# Antibody Fv design against a YlmC/YmxH family sporulation protein

The target is a bacterial YlmC/YmxH family sporulation protein: MGCSINELKSKEVINVSDGKRLGFVKDIEVDTDDARLLAITVPGEGGIFARGRDIKIPWACIEHIGDDLIIVNMKNLTPRN

The starting Fv, with each chain numbered sequentially: VH: QVQLQQSGPELVKPGASVKMSCKASGYDFTYSFIGWVKQRTGQGLEWIGEILAYNGFTYYNEKFKDKATLTADKSSNTAYMQLSSLTSEDSAVYFCARIVVSQGHRVFYWGQGTTVTVSS VL: DIELTQSPASLSASVGETVTITCRASGNINGLLAWYQQKQGKSPQLLVYKASNLADGVPSRFSGSGSGTQYSLKINSLQPEDFGSYYCQHSLGANDYTFGGGTKLEIK

Here is the predicted structure of the unmutated complex.
């Protein structure tokens, strides 16, 4: 089942390892050879008011993409850049 | 069709505990939050807390963290709230709500409510 | 914590009139405001989300507006079924669900 980019951006990202709300999907990274999703980018705790650098979440950390939420598990997350 | 069916009314004595249920159907219960809201007669709405059924994570309003305990059972699609050490201030209608997160906004779709009456 | 102040607390109006209910936030909530209708003895029902978007099935006589700290719900050409209470709500950040004090709308 597919999901538009606008639909993805409407979903809130929850890190279940620490319970933090990481905001909404801001950007995606795709493999242009295979059109595969490689990562999503979120602002981090605080949503659109989050401070600091965006967080890049590899596809492997995504446990579920639901109607409202994207569940990720990121015990050792390193901020993007 | 999305539905939240709450358990029936409760008449309880001060000092007791009560546990109410909220059975969900028609959507992906495991991967959504269920929130709980208090409404005393003729008064406004107070958010109590929320639970993610997937792993049992809870977020509580600080005012209620020593009053309310939220749990969920994924196999029965049912969320529960237990209220402890009941006083007359706990007499209210208690709503569960599916918290929908769409287009960057969290909004509530409500169950029918459970009336709790604390009477000596 | 951001507080919501609704006004008026109560309001009487006749069928066919247009009414406006306001909700003021103590800080910028960036349009993340919802409106709910609660008929007596019933649960709240979503009317408006993100300040101005009508929920599915809500009649077009309802409209929401506002930004920053000031928000309004307008009901054009009141109908008998519009009687009840109206609540605003913001949802900014985790554990940040605050409701306004409510506006009771009575039909004359």

All structures and outcomes here come from model predictions, not from experiments.

## CDR contacts around target R21, V16 and I48

Trial 1 makes heavy-chain S32W and light-chain Y97D, and predicted affinity decreases. S32 only grazes target D68 and L69, while Y97 hydrogen-bonds to target R21. The variant cannot be placed reliably on the target. Crowding by tryptophan or loss of the tyrosine could be responsible, and the starting design remains the running best.

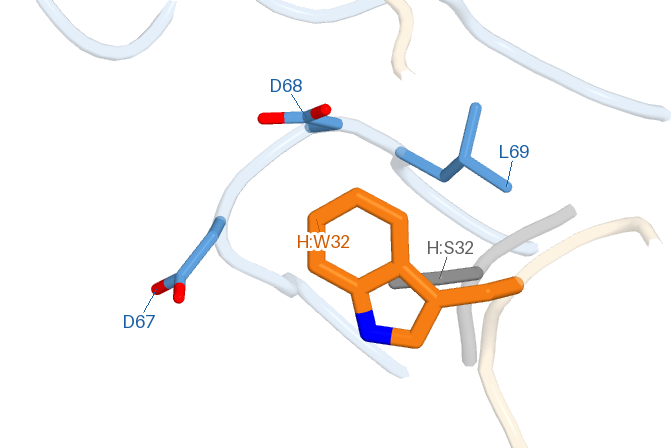
Heavy-chain S32W near target D67, D68 and L69, with the old side chain gray, the new one orange and target residues blue. Each close-up shows one of several predicted models, with close polar atoms joined by dashes; the text counts only contacts that most of the models share.

Trial 2, heavy-chain N55E/V100Q, leaves predicted affinity about the same. E55 rests against target V16 more fully than asparagine does, and position 100 stays at the fringe of target D68. Small gains elsewhere may be offset as heavy-chain R106 and light-chain Y97 lose contact with target R21. Neither substitution is kept.

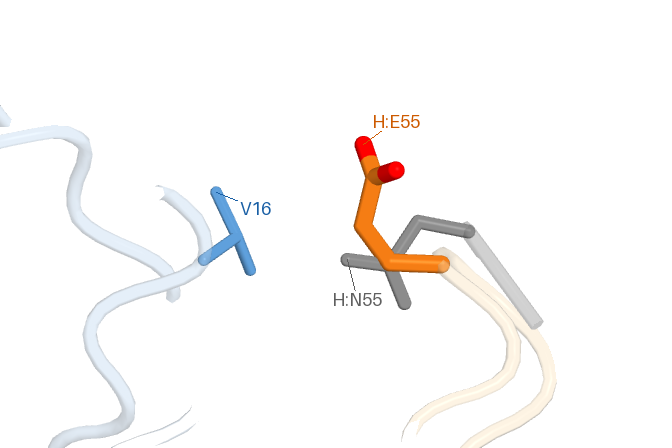
Heavy-chain N55E beside target V16.

With light-chain N30D/A94T in trial 3, predicted affinity holds steady. Position 30 loses contact with target I48, and threonine lies against target R21 just as alanine does. The I48 contact looks dispensable, and the running best stands.

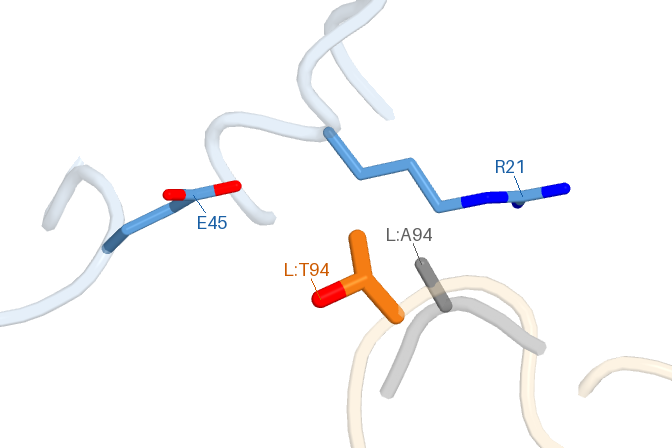
Light-chain A94T with target R21 and E45.

Trial 4 combines heavy-chain N55A with light-chain L92Y, and predicted affinity increases. A55 brushes target V16, as asparagine does, while position 92 trades contact with target F49 for a glancing touch on I48. Heavy-chain Y31 and Q103 reach target I71 and S10, respectively, but heavy-chain V101 leaves target D68 and heavy-chain R106 leaves target R21. These shifts do not clearly explain the gain. Both substitutions enter the running best.

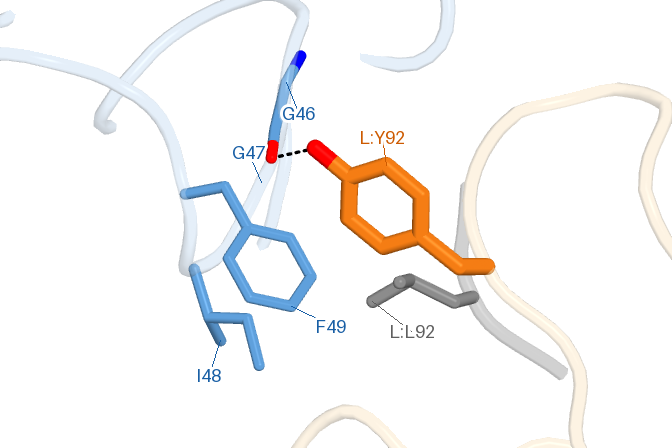
Light-chain L92Y beside target G46, G47, I48 and F49.

## The heavy-chain loops, from target F24 to I14

In trial 5, heavy-chain Q103G has no appreciable effect on predicted affinity. Glycine gives up glutamine's packing against target S10 but preserves the hydrogen bond between the two backbones, so the side chain seems to add little. Q103 stays.

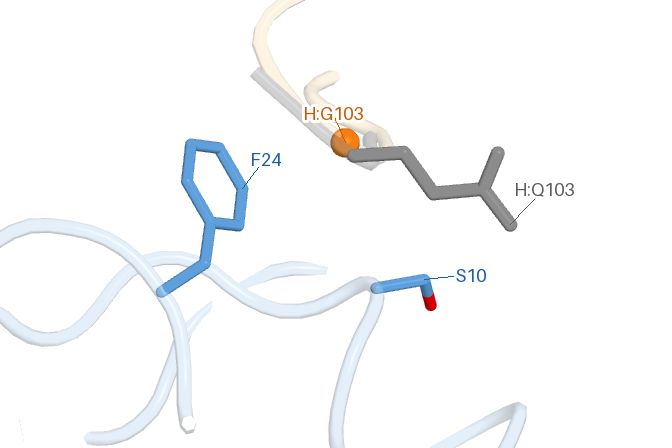
Heavy-chain Q103G near target S10 and F24.

Heavy-chain I34M/V101I follows in trial 6, and predicted affinity increases. Position 34 sits off the target with either residue. V101 touches target F24 and L69, whereas I101 meets F24, E12 and D68 and restores a backbone hydrogen bond to D68. Heavy-chain L52 also settles against target I14, while heavy-chain Q103 leaves target S10. The larger isoleucine plausibly fills the space beside F24 better, though methionine could help indirectly. Both are carried forward.

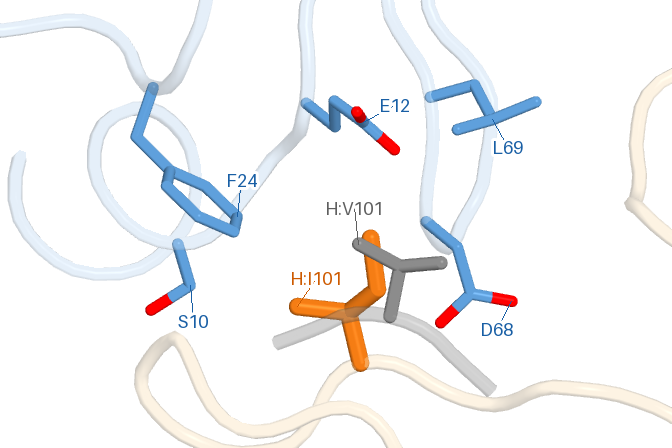
Heavy-chain V101I among target S10, E12, F24, D68 and L69.

Trial 7 tries heavy-chain D28Y/L52T, and predicted affinity decreases sharply. In the running best, D28 skims target H64 and L52 leans on target I14; the variant has no dependable modelled arrangement. A small polar threonine may cover I14 poorly, or tyrosine may not fit near H64. The pair is dropped.

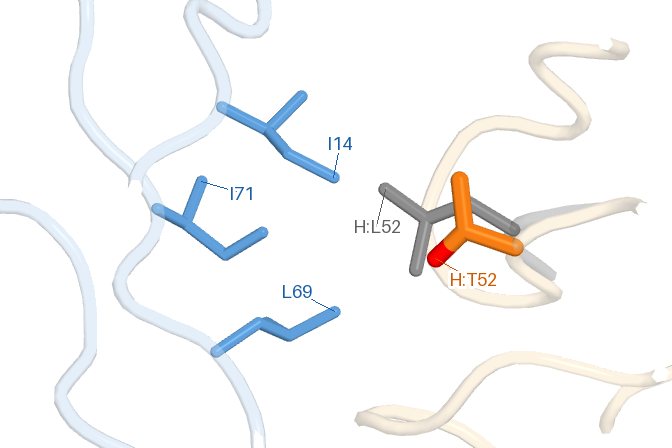
Heavy-chain L52T facing target I14, L69 and I71.

After heavy-chain E50P/F57Y in trial 8, predicted affinity is essentially unchanged. Proline forfeits the salt bridge to target R21. Y57 keeps phenylalanine's contacts with target V16, D18 and G19 and adds hydrogen bonds to the V16 and G19 backbone. Light-chain A94 and Y97 also gain hydrogen bonds to target R21. These may compensate for the salt bridge, but the running best is not replaced.

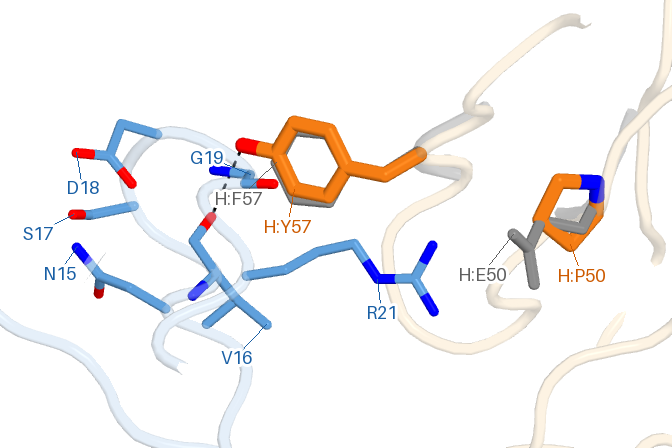
Heavy-chain E50P/F57Y with target N15, V16, S17, D18, G19 and R21.

Trial 9 makes heavy-chain G104R alone, and predicted affinity increases. Glycine hardly reaches target S10 and F24. Arginine lies against both and hydrogen-bonds to the backbone of target K9 and V25, a natural fit for a long side chain tipped with hydrogen-bond donors. Heavy-chain D28 also regains its hydrogen bond to target H64. R104 joins the running best.

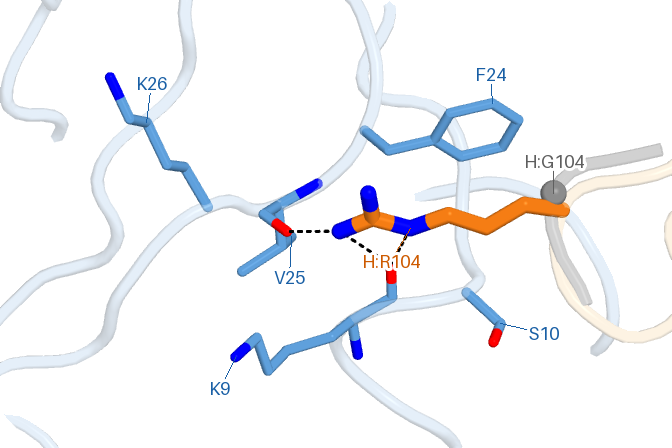
Heavy-chain G104R with target K9, S10, F24, V25 and K26.

Trial 10 tests heavy-chain L52F, and predicted affinity decreases. Phenylalanine extends leucine's contact with target I14 to L69 and I71, yet the hydrogen bond from heavy-chain D28 to target H64 disappears. The ring may be too bulky and shift the neighboring loops, so touching more hydrophobic residues need not mean a better fit. L52 stays.

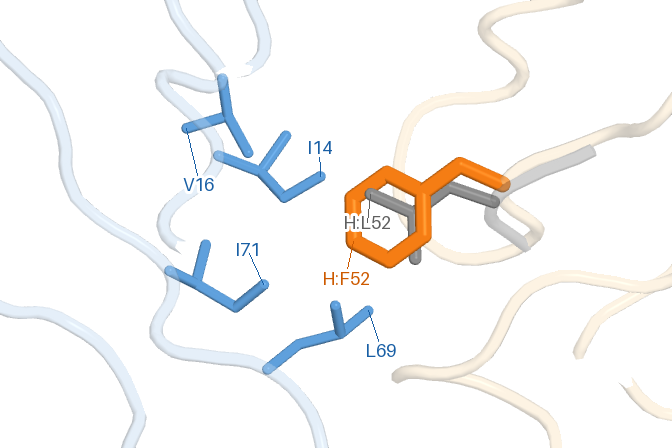
Heavy-chain L52F facing target I14, V16, L69 and I71.

## The CDR3 edges near target I48, D68 and R21

Light-chain Y92R, in trial 11, leaves predicted affinity where it is. Tyrosine's faint contact with target I48 vanishes with arginine, suggesting that the ring is not an anchor. The running best retains Y92.

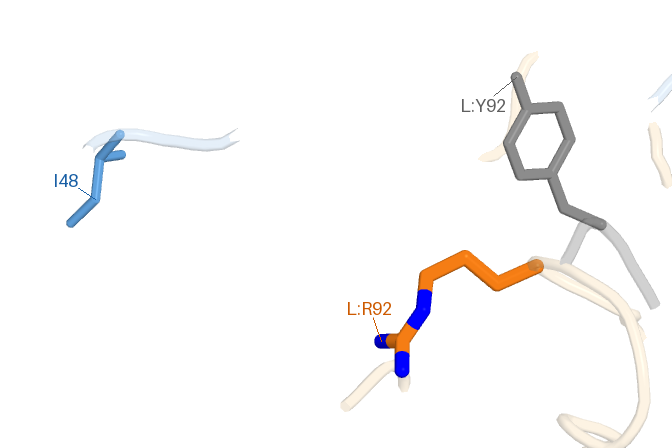
Light-chain Y92R near target I48.

Trial 12 pairs heavy-chain V100A with light-chain N95L, and predicted affinity shows no real change. Before and after, position 100 only borders target D68 and position 95 only borders target R21. Both seem too peripheral for these substitutions to matter, and neither is adopted.

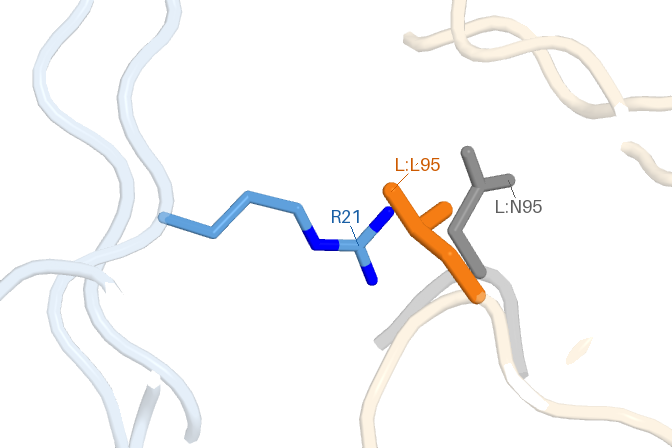
Light-chain N95L near target R21.

With light-chain Y97E in trial 13, predicted affinity decreases. Neither residue holds a lasting contact with the target here, so the contacts do not explain the loss. Both acidic replacements tried at this position occur in poorer designs, perhaps because tyrosine supports the surrounding loops. Y97 is kept.

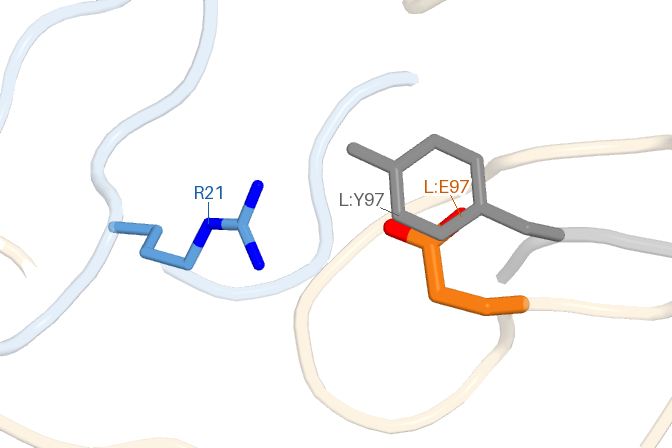
Light-chain Y97E with target R21.

Trial 14 introduces light-chain A94L, and predicted affinity stays level. Leucine rests against target R21 like alanine and threonine before it. Extra bulk appears to be tolerated without benefit, so A94 remains.

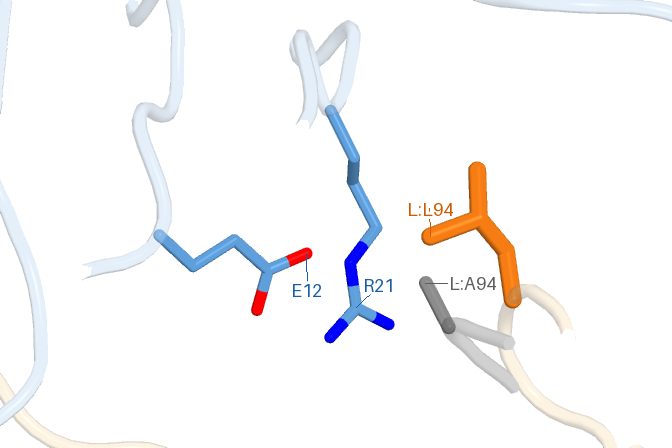
Light-chain A94L with target E12 and R21.

## Heavy-chain contacts with target H64, R21 and the hydrophobic surfaces

For heavy-chain D28N/E50G in trial 15, predicted affinity decreases. N28 no longer hydrogen-bonds to target H64, and G50 loses the salt bridge to target R21. Trial 8 tolerates losing that bridge, but with new hydrogen bonds nearby, so either substitution could be responsible here. Both acidic residues stay.

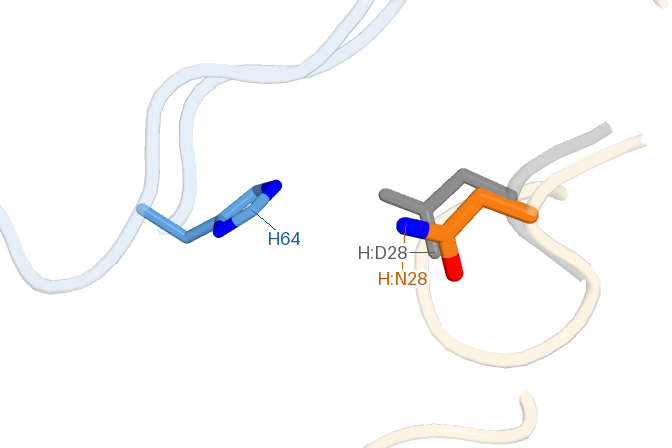
Heavy-chain D28N beside target H64.

Trial 16 makes heavy-chain F57V/R104A, with little change in predicted affinity. Valine still touches target V16 and G19 but not D18. Alanine keeps target F24 while losing S10 and the backbone hydrogen bonds. Heavy-chain L52 spreads onto target L69 and I71, and heavy-chain Y54 leaves target V16. The result tempers trial 9: contact with F24, or simply replacing flexible glycine, may matter more than arginine's hydrogen bonds. The running best is unchanged.

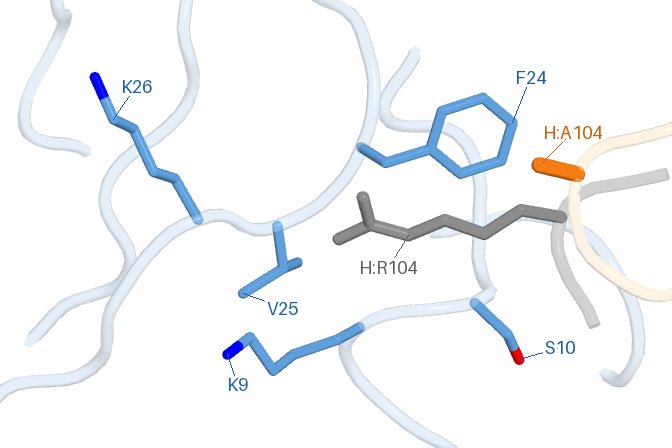
Heavy-chain R104A with target K9, S10, F24, V25 and K26.

In trial 17, heavy-chain Y31H/L52I leaves predicted affinity much as before. Histidine keeps tyrosine's contact with target H64 but not I71. Isoleucine leaves target I14 and only skims L69 and I71. Being similar to leucine in size and hydrophobicity may be enough at position 52. Neither substitution is taken up.

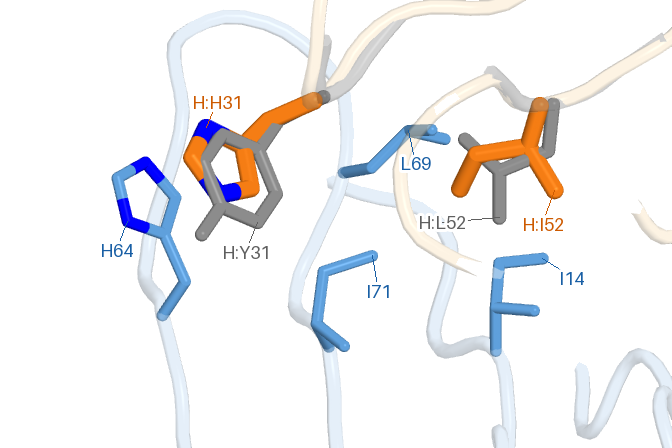
Heavy-chain Y31H/L52I with target I14, H64, L69 and I71.

## The whole interface

The best design comes from trial 9 and carries heavy-chain I34M/N55A/V101I/G104R and light-chain L92Y. Its predicted affinity is far higher than the start's, although the modelled interface is only moderately certain.

Its sequence is: VH: QVQLQQSGPELVKPGASVKMSCKASGYDFTYSFMGWVKQRTGQGLEWIGEILAYAGFTYYNEKFKDKATLTADKSSNTAYMQLSSLTSEDSAVYFCARIVISQRHRVFYWGQGTTVTVSS VL: DIELTQSPASLSASVGETVTITCRASGNINGLLAWYQQKQGKSPQLLVYKASNLADGVPSRFSGSGSGTQYSLKINSLQPEDFGSYYCQHSYGANDYTFGGGTKLEIK

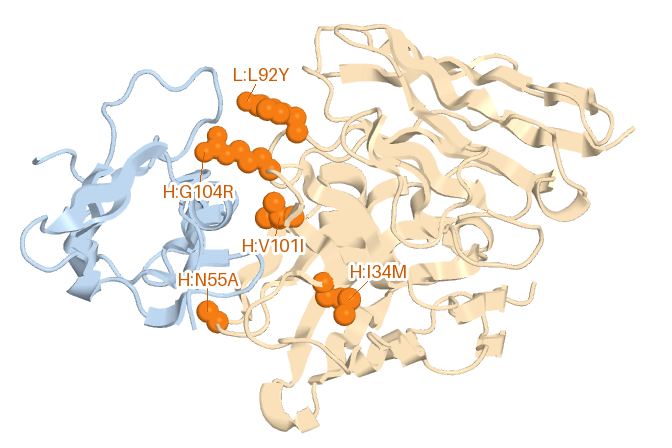
The final complex, with the target pale blue, the binder pale orange and side chains that differ from the start as orange spheres.

The predictions favor an interface carried by the heavy chain. Target I14, V16, L69 and I71 take hydrophobic cover from heavy-chain Y31, F33, L52, Y54 and F57, with a medium aliphatic side chain preferred at 52. Target F24 is best served by isoleucine at heavy-chain 101 and a side chain at 104, where arginine also reaches the target backbone.

Around these contacts, the predictions favor keeping heavy-chain D28 for target H64 and heavy-chain E50 for target R21, though neither is tested alone. Heavy-chain Y54, Y59 and R106 bond to target E63, G19 and E12, respectively, but are never varied.

Avoid phenylalanine at heavy-chain 52 and an acidic residue at light-chain 97. Treat heavy-chain S32W, D28Y and L52T with caution, since each appears only in a pair that fares poorly. Heavy-chain 100 and 103 and light-chain 30, 94 and 95 tolerate the substitutions tried, but show no predicted gain.